# Shaping a minibinder against ThiS

A glycine at the very tip of the chain distinguishes the bacterial thiamine biosynthesis protein ThiS, which carries sulfur on that residue. The site considered here included this glycine-rich tail, neighbouring strands rich in valine and isoleucine, and several charged residues.

Target sequence: MNPSSDRITLQVNGEPHTCPPQTRLPQLLERLGLNPRLVAVEYNGEILHRQFWTQTQIQPGDRLEIVTIVGGG

Starting minibinder, 75 residues: ELLVVELKFERINESFAEKLLEVFKEAGYKHVIIRYYYREDGKKIEREKRLEEPGEPDEEPEYLSKEKLWEILSQ

This is the structural model for those sequences.
Amino acid sequence: MNPSSDRITLQVNGEPHTCPPQTRLPQLLERLGLNPRLVAVEYNGEILHRQFWTQTQIQPGDRLEIVTIVGGG
Amino acid sequence: ELLVVELKFERINESFAEKLLEVFKEAGYKHVIIRYYYREDGKKIEREKRLEEPGEPDEEPEYLSKEKLWEILSQ
Repeated sequence: MNPSSDRITLQVNGEPHTCPPQTRLPQLLERLGLNPRLVAVEYNGEILHRQFWTQTQIQPGDRLEIVTIVGGG
Repeated sequence: ELLVVELKFERINESFAEKLLEVFKEAGYKHVIIRYYYREDGKKIEREKRLEEPGEPDEEPEYLSKEKLWEILSQ
């Protein structure tokens, strides 16, 4: 079987993105240039708490909503 | 406690804000205001969502540092 999925296609904030196979969420954030300490993530309709980020492997067709937390003050 | 969180994002997601409010409610906040931004045709549009428990807040607003927000969202 040919590995035809060099890149996984997903949606981030309504825009198409690609990433390598077996990419986990922290690596995806790094590829997007986002500081993981400054973002909140909704993964396929659910807020994904950070303790689950390292175990979350990106799948084809995933939908992420990522917001940058500016903070109050 | 009153929490005000400003999210810098160019796309509105009302459902995301509602789910985020639930996270803060579970962390023990009773009155939360989440402000977020998006741009439409170059104009910045500001929205907010609120979590208000019955009763009136007795305290002035508390704005959280990014470090505190990180702690809340990490567990």

All structures and binding effects described here were predicted by computation, not measured in a laboratory. Each design introduced one or more swaps into the best binder so far, called the reference.

## 1. L20→I

Following L20→I, the complex with the target was predicted to be less stable. The swap moved a side-chain branch closer to the backbone of the binder's first helix, which helices generally tolerate less well. Neither this design nor the start could be placed reliably on ThiS, so no contact explained the loss.

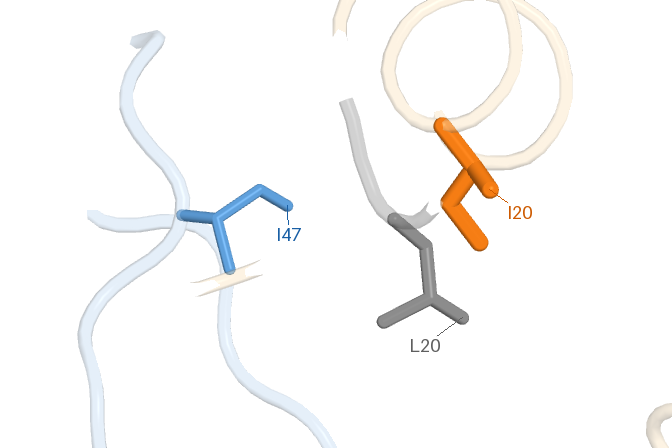
Binder swap L20→I beside target I47, with the old side chain gray, the new one orange and the target blue. Here and below, any dashes link polar atoms that lie close in one sampled model; some don't hold up in repeat predictions, and the text doesn't count them.

## 2. F9→L, F16→Y and K66→A

Together, F9→L, F16→Y and K66→A rendered the binder less potent in predicted binding. They shrank a side chain in the first strand, added a hydroxyl in the first helix and removed a charge from the second. The binding geometry stayed uncertain, and the start remained the reference.

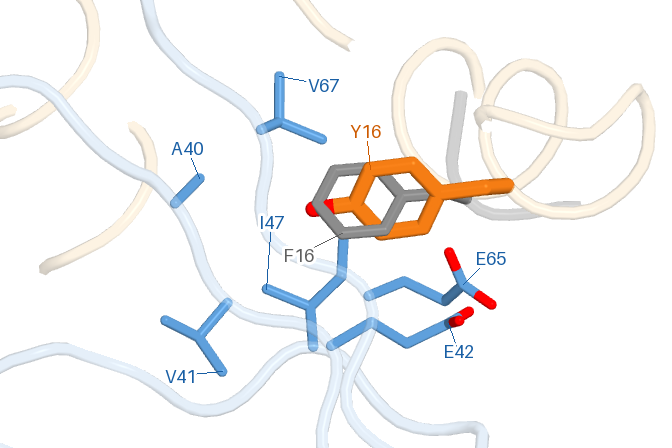
Binder swap F16→Y with target A40, E42, I47 and V67.

## 3. F16→W, K19→Y and L20→F

Against the reference, F16→W, K19→Y and L20→F likely lost on predicted binding. Three large rings close together on the first helix may have crowded one another, though no dependable model of the complex supported that reading.

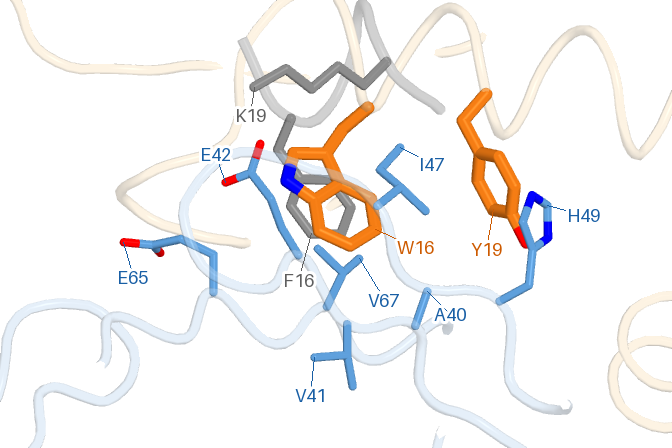
Binder swaps F16→W and K19→Y with target E42, I47, H49 and V67.

## 4. L73→I

With L73→I, the binder was expected to bind less tightly. This position near the end of the second helix stayed hydrophobic, suggesting that shape or helix preference mattered. Its contacts remained unresolved, and leucine was kept.

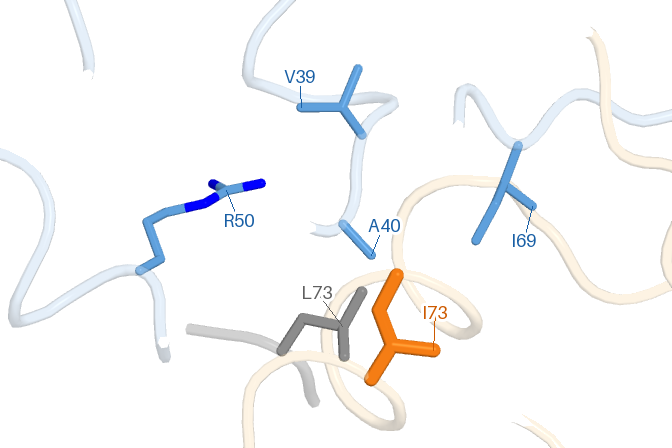
Binder swap L73→I with target V39, A40, R50 and I69.

## 5. L20→R

Binding was computed for L20→R, which made little difference either way. Replacing a hydrophobic side chain with a charged one was a substantial change to the first helix, but a tie between two binders without a settled position said little about the target's preferences. The reference stood.

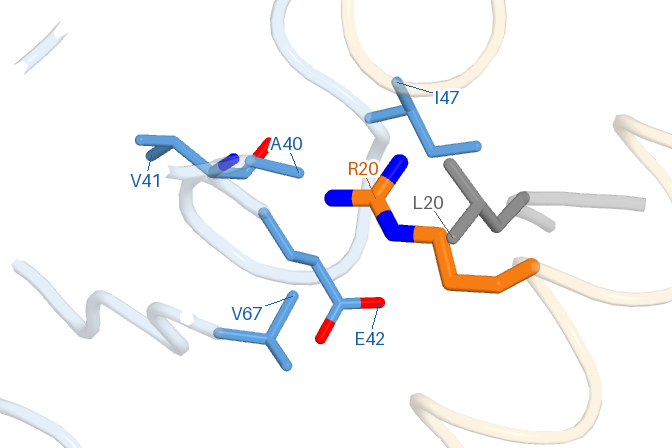
Binder swap L20→R with target E42, I47 and V67.

## 6. R11→S, F16→V and L73→E

Following R11→S, F16→V and L73→E, the modelled complex was less stable. The binder gave up a positive charge in a loop, a ring in the first helix and a hydrophobic side chain in the second. Any of these could have mattered, and there were no trustworthy contacts to compare.

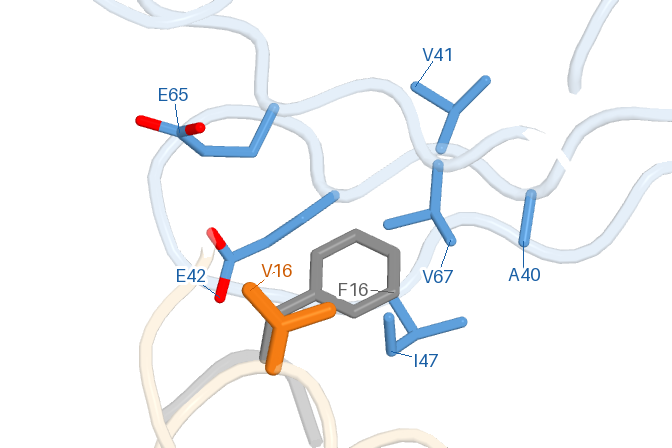
Binder swap F16→V with target A40, I47 and V67.

## 7. L20→Y, Y63→H and Q75→S

The combination of L20→Y, Y63→H and Q75→S rendered the binder less potent at binding, as predicted. It put a ring on the first helix and smaller side chains at two loop positions. The docking was again uncertain, leaving the loss unexplained and the start still the reference.

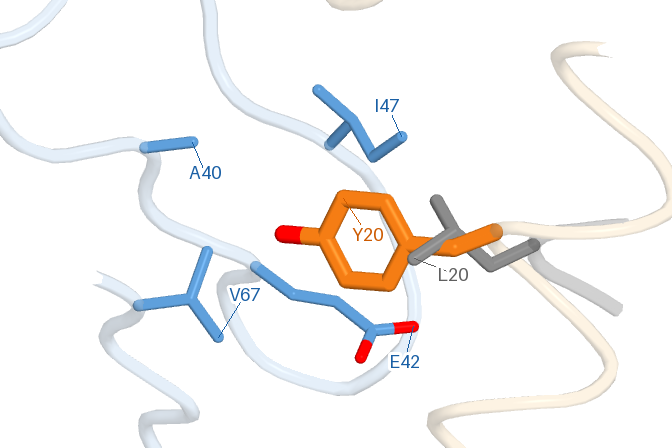
Binder swap L20→Y with target A40, E42, I47 and V67, the old binder superimposed on the new pose.

## 8. F9→M

Against the reference, F9→M was predicted to win on binding by a wide margin. The binder now took up a well-defined position, with M9 in its first strand resting against target V67. Methionine is hydrophobic like phenylalanine but slimmer and more flexible, so it plausibly fitted where a rigid ring could not, letting the binder's strand pair with the target's. This design became the reference.

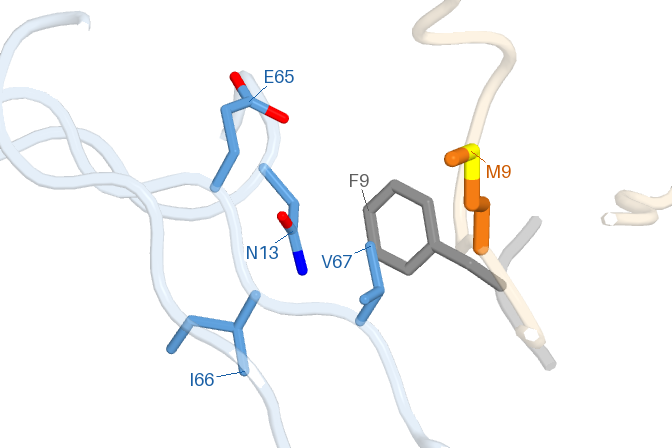
Binder swap F9→M with target N13, E65, I66 and V67.

## 9. K8→D, W70→Q and L73→Q

With K8→D, W70→Q and L73→Q, the binder was expected to bind less tightly. Binder position 8 kept its backbone hydrogen bond to target T68. In the second helix, W70 had lain against target R37 and R50, which glutamine only grazed. Binder Q73 touched target R50 but lacked leucine's backbone hydrogen bonds to target H49 and R50.

Despite new packing elsewhere, backbone bonds to target G71 and G73 also disappeared. Losing a broad ring beside the arginines may have contributed, although the swaps were not separated.

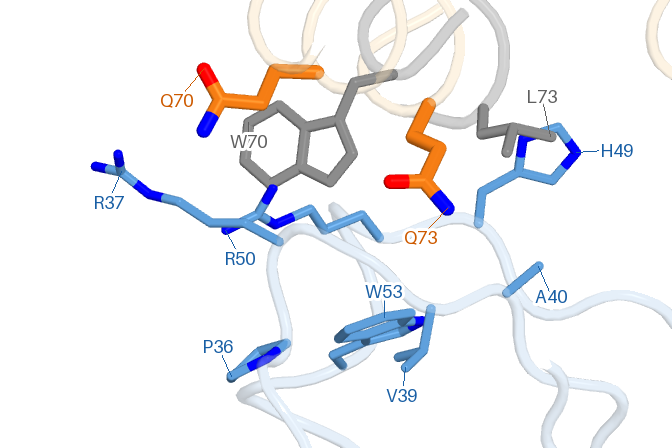
Binder swaps L73→Q and W70→Q with target R37, H49 and R50.

## 10. M9→I, F16→Y and E62→K

Binding was computed for M9→I, F16→Y and E62→K, which hurt it severely. Binder M9 had touched target V67, F16 had nestled among target A40, V41, E42, I47, E65 and V67, and loop residue E62 had made no lasting contact. Afterwards the binder had no reliable placement. Branching at position 9 or burying a hydroxyl at 16 could have spoiled the fit, and the charge reversal could not be excluded.

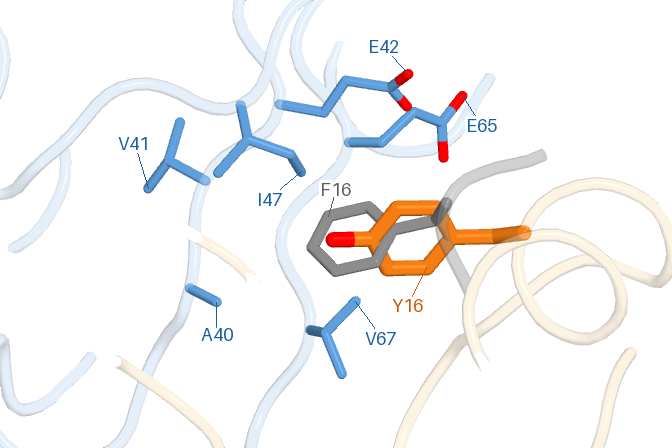
Binder swap F16→Y with target A40, V41, E42, I47, E65 and V67.

## 11. L64→I, L69→F and W70→Y

Following L64→I, L69→F and W70→Y, the predicted complex was more stable. In the binder's second helix, L69 had lacked a steady partner, whereas F69 reached target V39 and I69. Binder Y70 preserved the packing against target R37 and R50. Loop position 64 lost its backbone bond to target G73 and only brushed target I69.

Elsewhere, binder E6 left target G71 and joined binder Y37 against target V70, while binder L20 met target I47. Broader hydrophobic contact may have outweighed the lost bonds to the tail. All three swaps were carried forward.

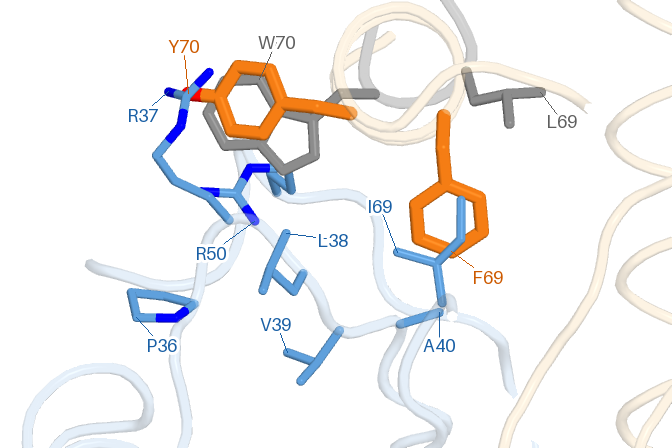
Binder swaps W70→Y and L69→F with target R37, V39, R50 and I69.

## 12. S74→E

S74→E rendered the binder less potent in modelled binding. This second-helix position still lay against target R50 and gained a backbone hydrogen bond to target Q51, while further bonds formed to target V39 and H49. However, binder L20, Y37 and L73 lost their packing against target I47, V70 and A40, respectively. The added hydrogen bonds apparently did not repay the lost hydrophobic contact, and serine stayed.

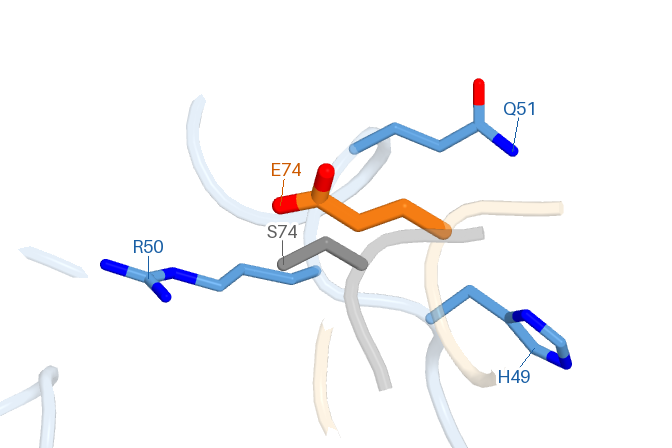
Binder swap S74→E with target H49, R50 and Q51.

## 13. R11→I, Y37→D and L73→G

Against the reference, R11→I, Y37→D and L73→G likely lost heavily on predicted binding. Binder R11 had formed a salt bridge with target E65 and a hydrogen bond to the backbone of target N13. Isoleucine's side chain could make neither and touched target V67 instead. In the binder's second strand, D37 let go of target V70, while binder G73 kept the backbone bond to target R50 but had no side chain to cover target A40. Each swap removed something, so the blame could not be assigned to one.

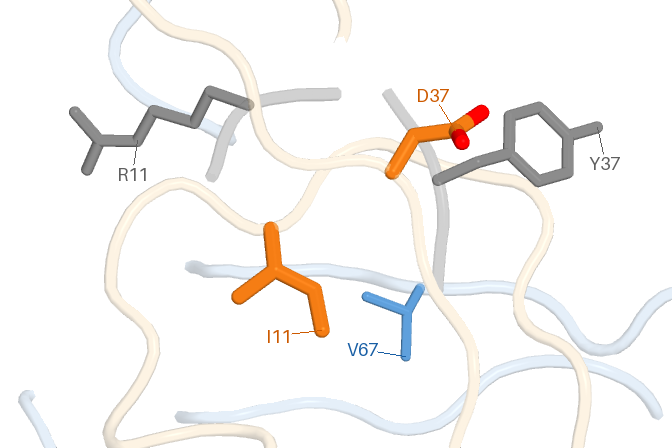
Binder swaps R11→I and Y37→D with target V67, the old binder superimposed on the new pose.

## 14. K8→L

With K8→L, the binder was expected to bind about as tightly. Both residues hydrogen-bonded to target T68 backbone to backbone, which probably explained why such different side chains were interchangeable. The reference was unchanged.

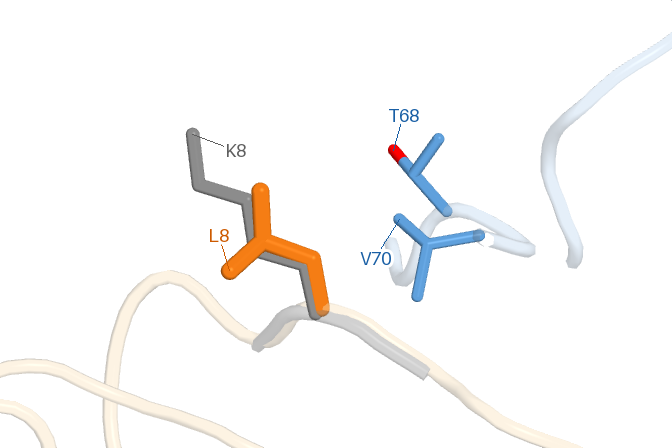
Binder swap K8→L with target T68 and V70.

## 15. K8→L, E10→A and E26→N

Binding was computed for K8→L, E10→A and E26→N, which helped it. Binder L8 kept the bond to target T68, loop residue A10 touched target N13 as glutamate had, and position 26 in the first helix still had no steady partner. These contacts did not explain the gain. Since K8→L alone had tied, removing two negative charges may have eased repulsion from acidic target residues such as E42 and E65. This design became the reference.

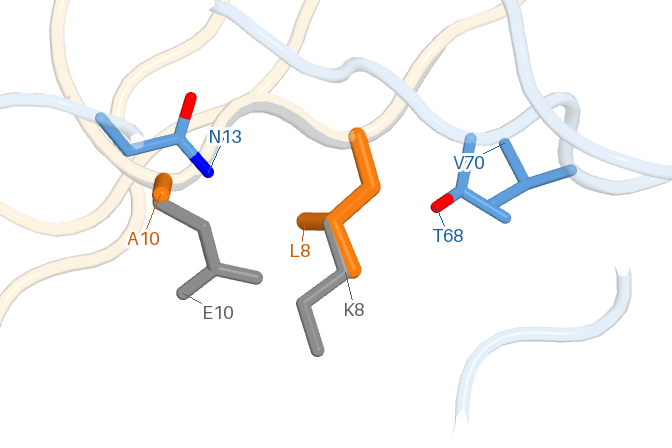
Binder swaps K8→L and E10→A with target N13, T68 and V70.

## 16. M9→F

Following M9→F, the computed complex was far less stable. The restored phenylalanine still touched target V67, so contact alone was not enough. Mirroring design 8, this reversal supported the inference that methionine's shape and flexibility suited the spot.

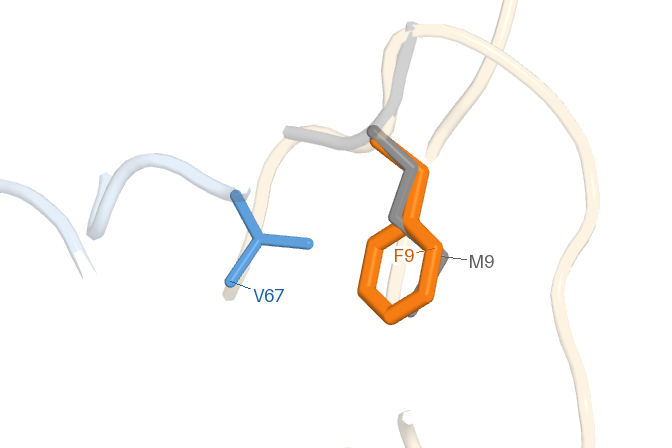
Binder swap M9→F with target V67.

## 17. E6→A

E6→A rendered the binder much less potent in predicted binding. In the first strand, E6 had shared a backbone hydrogen bond with target V70, and after the swap the binder could no longer be placed with confidence. Alanine can make the same bond, so that contact did not account for the loss. The longer, charged side chain may have supported the strand indirectly.

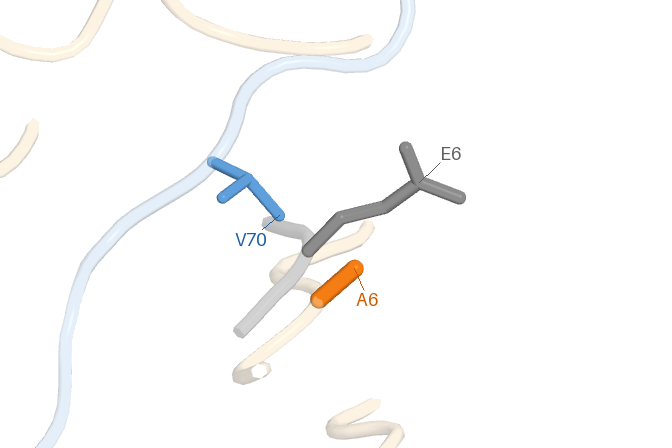
Binder swap E6→A with target V70.

## 18. E6→S, F16→L and F69→Y

Against the reference, E6→S, F16→L and F69→Y were predicted to lose badly on binding. Binder S6 kept the backbone bond to target V70 and packed against it. Binder Y69 held target V39 and I69, adding contact with L38 and a hydrogen bond to the backbone of A40. Binder L16, however, no longer reached target A40, V41, I47 or I66. That smaller footprint was a plausible cause, but design 17 made the loss of binder E6 suspect too.

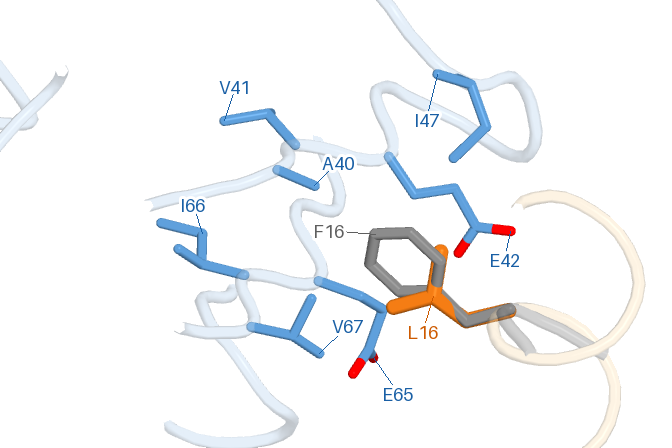
Binder swap F16→L with target A40, V41, I47, I66 and V67.

## The resulting binder

Design 15 was the best overall, with a confidently modelled interface and far better predicted binding than the start. It carried K8→L, F9→M, E10→A, E26→N, L64→I, L69→F and W70→Y.

Final sequence: ELLVVELLMARINESFAEKLLEVFKNAGYKHVIIRYYYREDGKKIEREKRLEEPGEPDEEPEYISKEKFYEILSQ

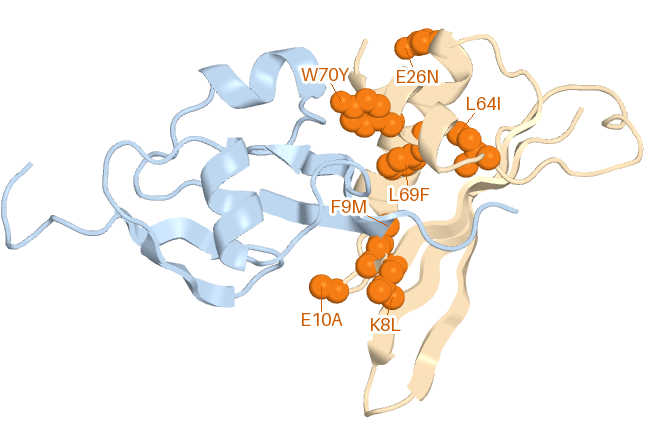
The whole final complex, with the target pale blue, the binder pale orange and side chains that differ from the start as orange spheres.

## What ThiS wanted from a binder

The predictions favored a binder strand paired through the backbone at positions 6 and 8 with target V70 and T68, and a flexible methionine at 9 against target V67. Position 8 accepted lysine or leucine, whereas phenylalanine at 9 and alanine at 6 were each very costly alone.

Around that strand, the favored binder set aromatic F16 into the patch around target A40, I47 and V67, with binder L20 and V23 also covering I47. Its second helix supplied F69 for target V39 and I69, an aromatic residue at 70 for target R37 and R50, and leucine at 73 for target A40. Positive binder residues R11 and K19 paired with target E65 and E42. Most of these preferences rested on modelled contacts and grouped swaps, making them less certain than that at position 9.

The predictions argued against glutamate at binder position 74, isoleucine at 73, and combinations that replaced F16, R11 or L73. On this surface they tended to favor preserving well-fitted hydrophobic packing over adding hydrogen bonds at its expense.